Q: The target is a cyanobacterial HicB family antitoxin from a type II toxin-antitoxin system: MNNLFLYSFEIRPLREEEGGGYLISFPDFNECISDGETPEEAMKNGFDALQETINALESMGFPIPKPLSSKKNKDNFIQQIPENLYQRLETLAKKEKMTINSLINSLLEESLTKKETKIAS

The starting nanobody, numbered sequentially rather than by an antibody scheme, is: QVQLVESGGGVVQPGRSLRLSCAASGSISSIRSMGWYRQAPGKQRELVASILRRSGYTNYADSVKGRFTISRDNSKNTMYLQMNSLKPEDTAVYYCYAAKITSSGAYIDDSYAYWGQGTQVTVSS

Where does it sit?

A: All structures and binding changes here are computed predictions, not measurements. The nanobody's CDR2 lies against the target strand around Ile33, Ser34 and Asp35, while CDR3 reaches a helix bearing Glu52, Ala56 and Met60. The site mixes acidic and hydrophobic side chains.

Q: The first trial is Ile101→Leu in CDR3, where the isoleucine rests against target Glu52. What happens?

A: Predicted binding is essentially unchanged, and the starting design stays. Leucine, similar in size and chemistry, touches the same glutamate.

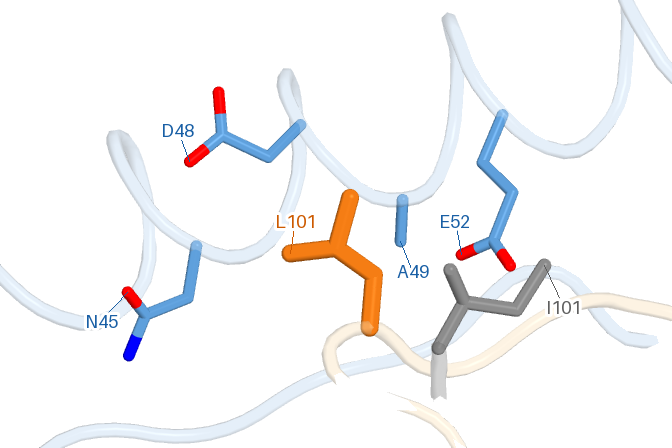
Ile101→Leu, with the old side chain gray, the new one orange, and target Asn45, Asp48, Ala49 and Glu52 blue. These views use one predicted model apiece and draw its polar contacts as dashes; a bond that most other predictions lack is treated as absent in the text.

Q: What about Ser55→Ala/Tyr107→Pro/Asp109→Ser? Ser55 hydrogen-bonds to target Asp35, Tyr107 touches target Leu57, Met60 and Phe62, and Asp109 hydrogen-bonds to target Ser59.

A: A large predicted loss, with no reliable placement of the nanobody. Removing hydrogen-bonding groups and an aromatic contact together may be too costly.

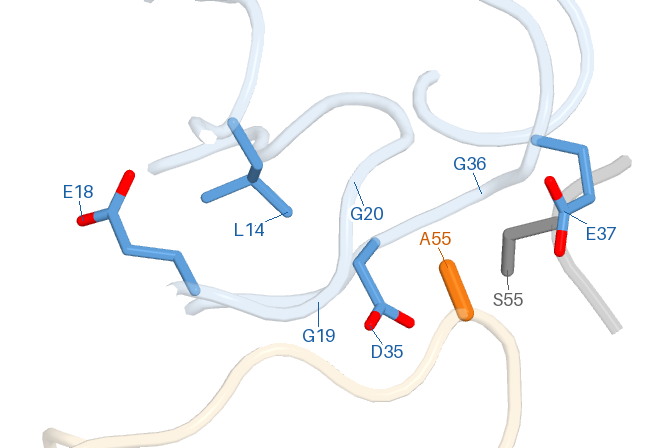
Ser55→Ala near target Gly19 and Asp35.

Q: And Arg54→Ser/Tyr112→Arg? Arg54 forms a salt bridge with target Glu37, and Tyr112 hydrogen-bonds to target Glu52.

A: The pair is predicted to weaken binding. The pose is uncertain, so losing the salt bridge is only a possible cause.

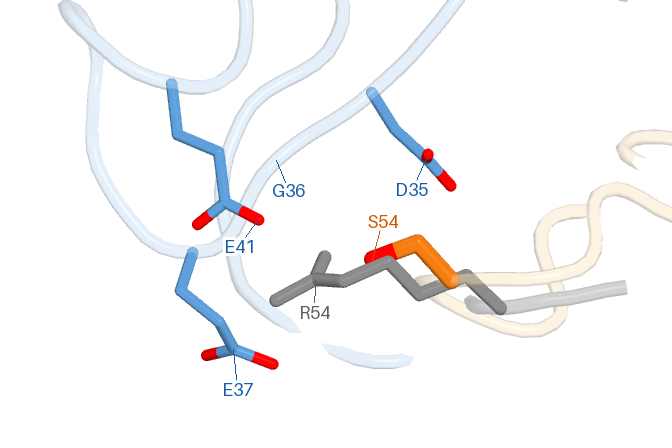
Arg54→Ser near target Asp35, Gly36 and Glu37.

Q: What does Asp109→Asn do to the contacts with target Ser59 and Met60?

A: It comes out level in the prediction and is not kept. Asparagine retains the Ser59 hydrogen bond and touches target Ala56, suggesting the charge is dispensable.

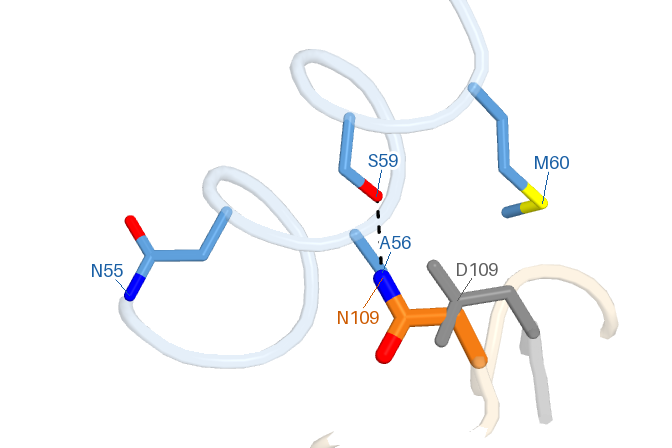
Asp109→Asn beside target Ala56, Ser59 and Met60.

Q: How about Ser55→Ala/Thr102→Ile/Asp109→Ser? These residues hydrogen-bond to target Asp35, Ser34 and Ser59, respectively.

A: It falls behind in the prediction and has no dependable pose. Lost polar contacts could explain that, but no single mutation can be blamed.

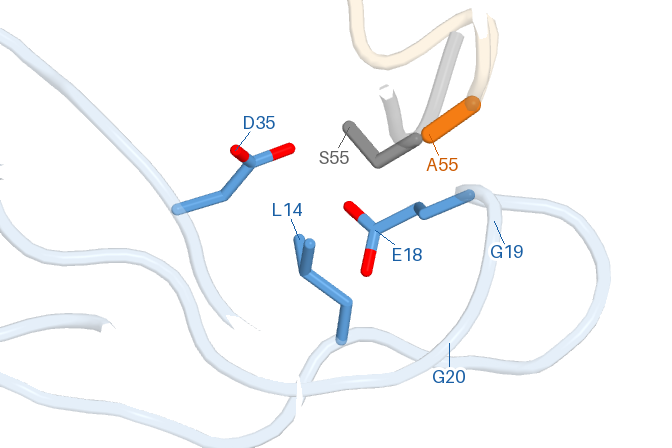
Ser55→Ala, overlaid on the earlier pose, near target Gly19 and Asp35.

Q: Next is Arg54→His/Tyr57→Thr/Thr102→Val. Arg54 pairs with target Glu37, Tyr57 lies against target Leu14, Glu18, Leu23 and Ile33, and Thr102 bonds to target Ser34.

A: Binding is predicted to weaken greatly. The new contacts are unclear, though threonine probably cannot cover the mostly hydrophobic patch under the tyrosine ring.

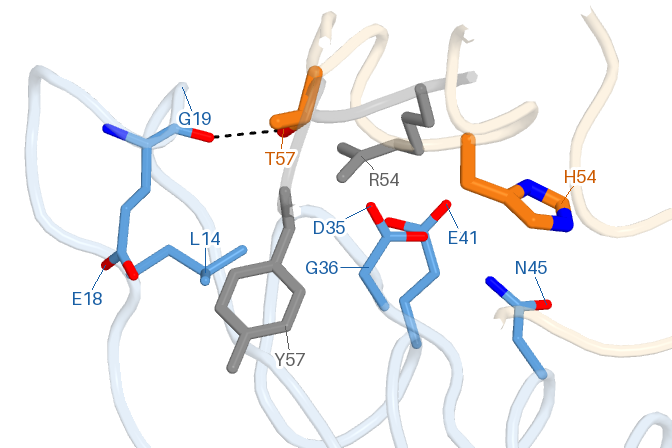
Arg54→His/Tyr57→Thr near target Leu14, Glu18 and Asp35.

Q: What of Ser104→His, where the serine hydrogen-bonds to the backbone of target Glu31?

A: The prediction hardly moves, so the starting design stays. Histidine touches target Ile33, perhaps offsetting the lost hydrogen bonds and some lost CDR3 packing on the helix.

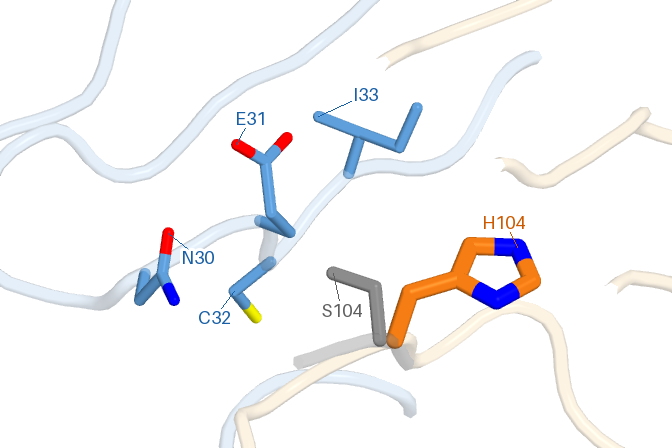
Ser104→His beside target Glu31 and Ile33.

Q: And Arg32→Asn/Ala99→Leu/Ile101→Leu? Arg32 in CDR1 and Ala99 in CDR3 have no stable partners, while Ile101 touches target Glu52.

A: A predicted gain, making this the best design so far. The pose shifts: Asn32 hydrogen-bonds to target Ser34 and the Ile33 backbone, Leu99 meets target Ala49 and Glu52, and Leu101 meets target Asn45, Asp48 and Ala49. Binder Ser50 replaces Asn59 in bonding to target Glu31, and Thr102 leaves target Ser34. Gripping both strand and helix plausibly helps. Since Ile101→Leu alone is neutral, the gain seems to need at least one of its companions.

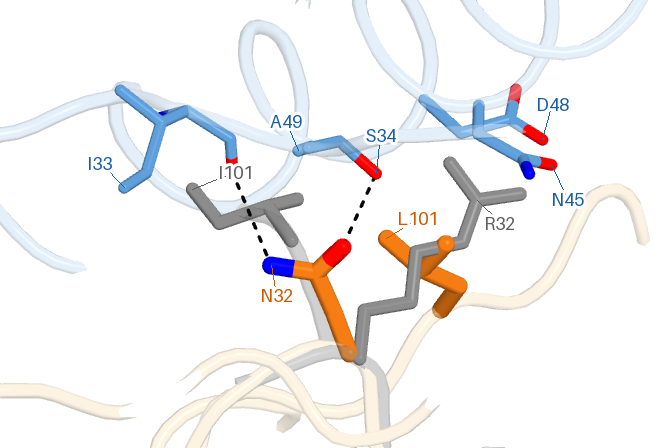
Arg32→Asn/Ile101→Leu near target Ile33, Ser34, Asp48 and Ala49, with the old binder overlaid on the new pose.

Q: In that design, Ser104 has no lasting target contact. What does Ser104→Gly do?

A: It is predicted to strengthen binding and is carried forward. Glycine has no lasting contact either, but binder Thr102 now hydrogen-bonds to target Asp48 and touches Glu52. Glycine's backbone freedom may let the loop settle against the helix.

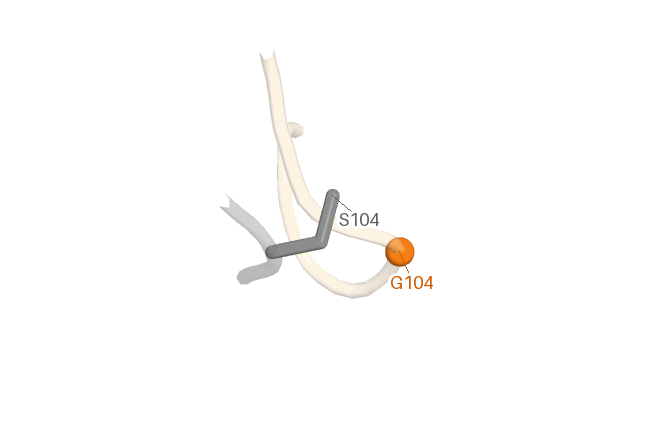
Ser104→Gly, with the old binder overlaid on the new pose.

Q: What if that threonine, beside target Asp48 and Glu52, undergoes Thr102→Tyr?

A: The result is a predicted loss. Tyrosine only grazes both residues, and the hydrogen bonds disappear. Its ring probably holds the hydroxyl too far out.

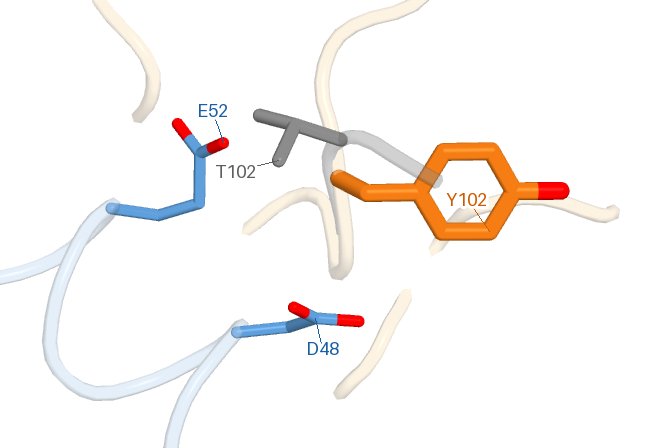
Thr102→Tyr beside target Asp48 and Glu52.

Q: How does Gly105→Val/Asp109→Pro/Ser111→Arg fare? None of these CDR3 residues now contacts the target consistently.

A: It comes out far behind in the prediction. Pro109 touches target Ala56, but Val105 makes only glancing contact and Arg111 finds no steady partner. The pose shifts, and binder Asn32 and Ser50 lose their hydrogen bonds. Removing glycine and adding proline may distort the loop.

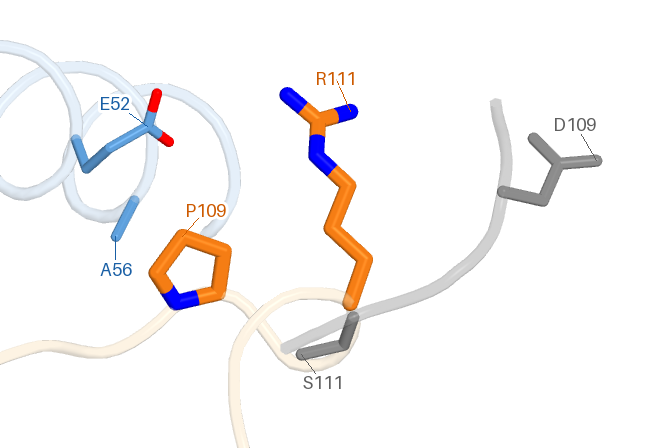
Asp109→Pro/Ser111→Arg near target Glu52 and Ala56, with the old binder overlaid on the new pose.

Q: And Asn32→Val/Arg54→Thr/Asn59→Tyr? Asn32 bonds to the target strand, Arg54 forms salt bridges with target Asp35 and Glu37, and Asn59 just brushes target Glu31.

A: These are predicted to weaken binding. In a different pose, Val32 lies against target Leu23, Ile33 and Asp35, Thr54 hydrogen-bonds to target Ser34 and Asp35, and Tyr59 skims target Glu16. These contacts apparently cannot replace the salt bridges and the asparagine's bonds.

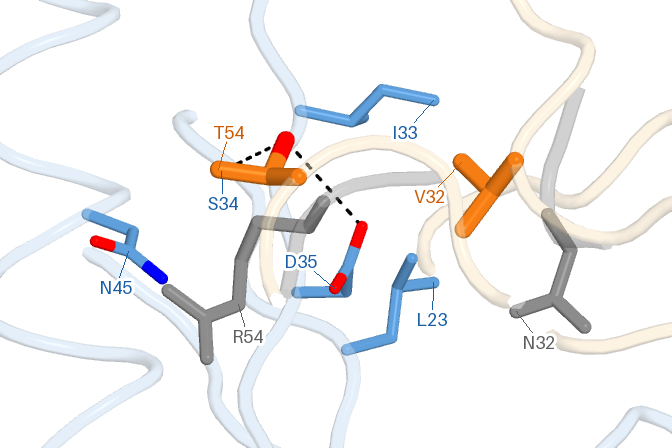
Asn32→Val/Arg54→Thr near target Ile33, Ser34 and Asp35, with the old binder overlaid on the new pose.

Q: What about Leu52→Ile/Thr102→Ser/Ala113→Val? Leu52 covers target Ile33 through Asp35, Thr102 bonds to target Asp48, and Ala113 scarcely reaches target Ala56.

A: A large predicted loss. Yet Ile52 covers the same residues, Ser102 bonds to target Asp48 and Glu52, and Val113 rests on Ala56. Binder Arg54 loses its salt bridge to target Glu37, but the contacts do not clearly explain so large a drop.

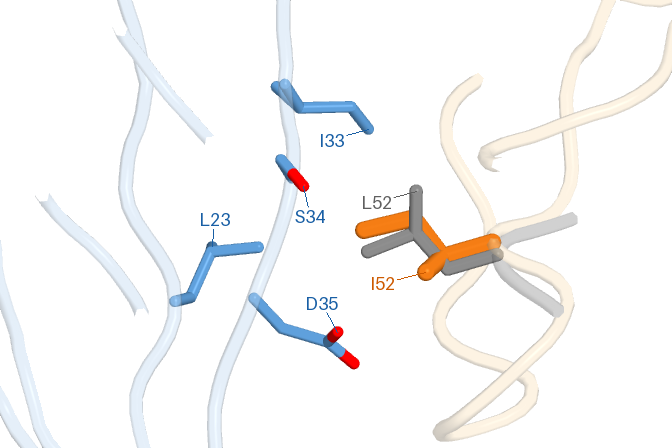
Leu52→Ile beside target Leu23, Ile33, Ser34 and Asp35.

Q: And Leu101→Ile/Gly104→Ser? Leu101 sits against target Asn45, Asp48 and Ala49, while Gly104 has no stable partner.

A: Restoring these starting residues comes out behind in the prediction. Ile101 returns to target Glu52, and Ser104 bonds to the target backbone at Glu31 and Ile33. The pose shifts, costing binder Asn32 and Ser50 their hydrogen bonds, so the restored pair may favor a competing arrangement.

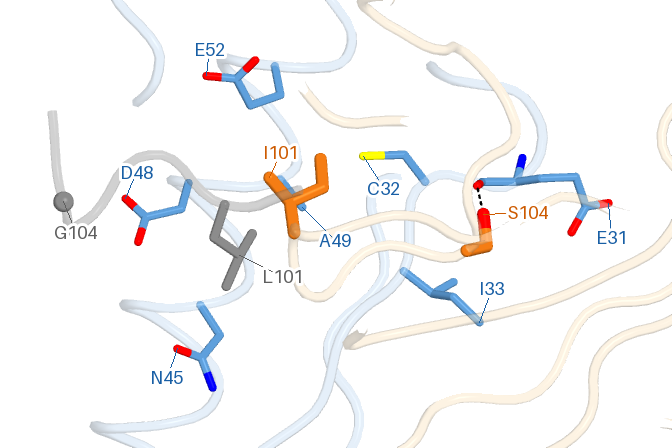
Leu101→Ile/Gly104→Ser near target Glu31, Ile33, Asp48 and Glu52.

Q: What does Leu52→Phe do, at the contact with target Ile33, Ser34 and Asp35?

A: It is predicted to weaken binding sharply, leaving no trustworthy pose. The ring may be too bulky to fit against the strand.

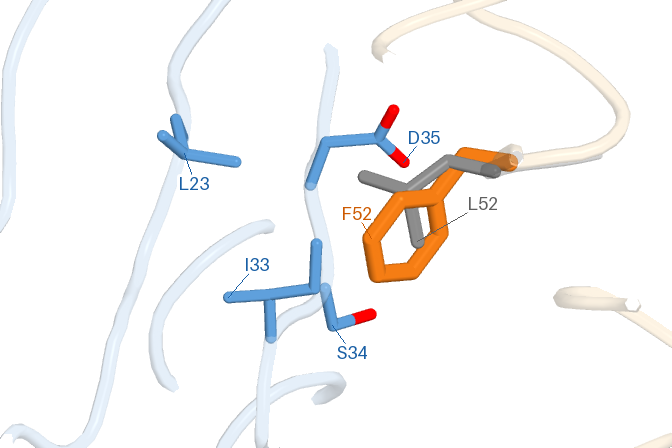
Leu52→Phe, overlaid on the earlier pose, near target Ile33, Ser34 and Asp35.

Q: How about Asn59→Trp/Ser103→Met? Asn59 lightly touches target Glu31, and the Ser103 backbone hydrogen-bonds to target Asp48.

A: A large predicted gain, and both are kept. Trp59 lies against target Asn30 and Glu31, while Met103 preserves the backbone bond. Binder Tyr37 gains contact with target Met60, and Tyr112 with target Asn55 and Ala56. The broad tryptophan ring may fill out the interface, though neither mutation is tested alone.

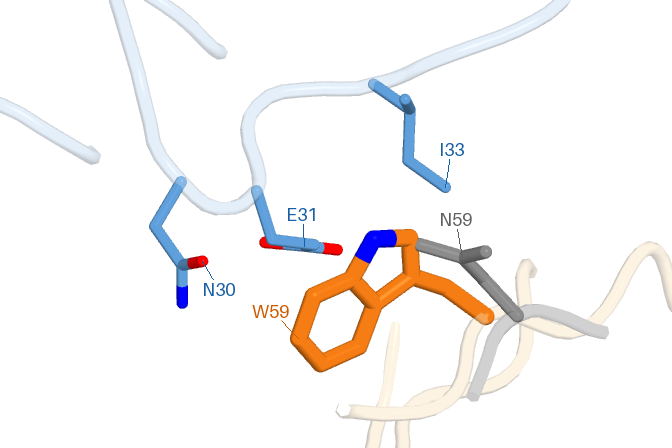
Asn59→Trp beside target Asn30, Glu31 and Ile33.

Q: Which design is best overall?

A: The one carrying Arg32→Asn/Asn59→Trp/Ala99→Leu/Ile101→Leu/Ser103→Met/Ser104→Gly. Its interface is confidently modelled, and it comes out far ahead of the start in the prediction: QVQLVESGGGVVQPGRSLRLSCAASGSISSINSMGWYRQAPGKQRELVASILRRSGYTWYADSVKGRFTISRDNSKNTMYLQMNSLKPEDTAVYYCYALKLTMGGAYIDDSYAYWGQGTQVTVSS

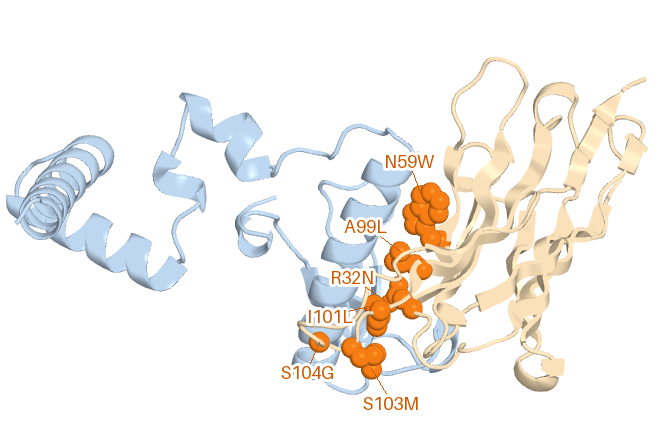
The final complex, with the target pale blue, the binder pale orange and the mutated side chains as orange spheres.

Q: What does this target want from a binder?

A: Along the target strand and its neighboring loops, the predictions favor hydrogen-bonding side chains at binder positions 32, 50 and 55, leucine at 52, a positive arginine at 54 facing the acidic residues, and aromatic rings at 57 and 59. Along the helix, they favor leucines at 99 and 101, threonine at 102 to bond with target Asp48, and tyrosine at 112, with flexible glycine at 104 supporting the loop.

They disfavor aromatic bulk at 52 and 102. Less certainly, because those mutations come in groups, they also disfavor removing Arg54 or the Ser55 hydroxyl, and putting proline at 107 or 109.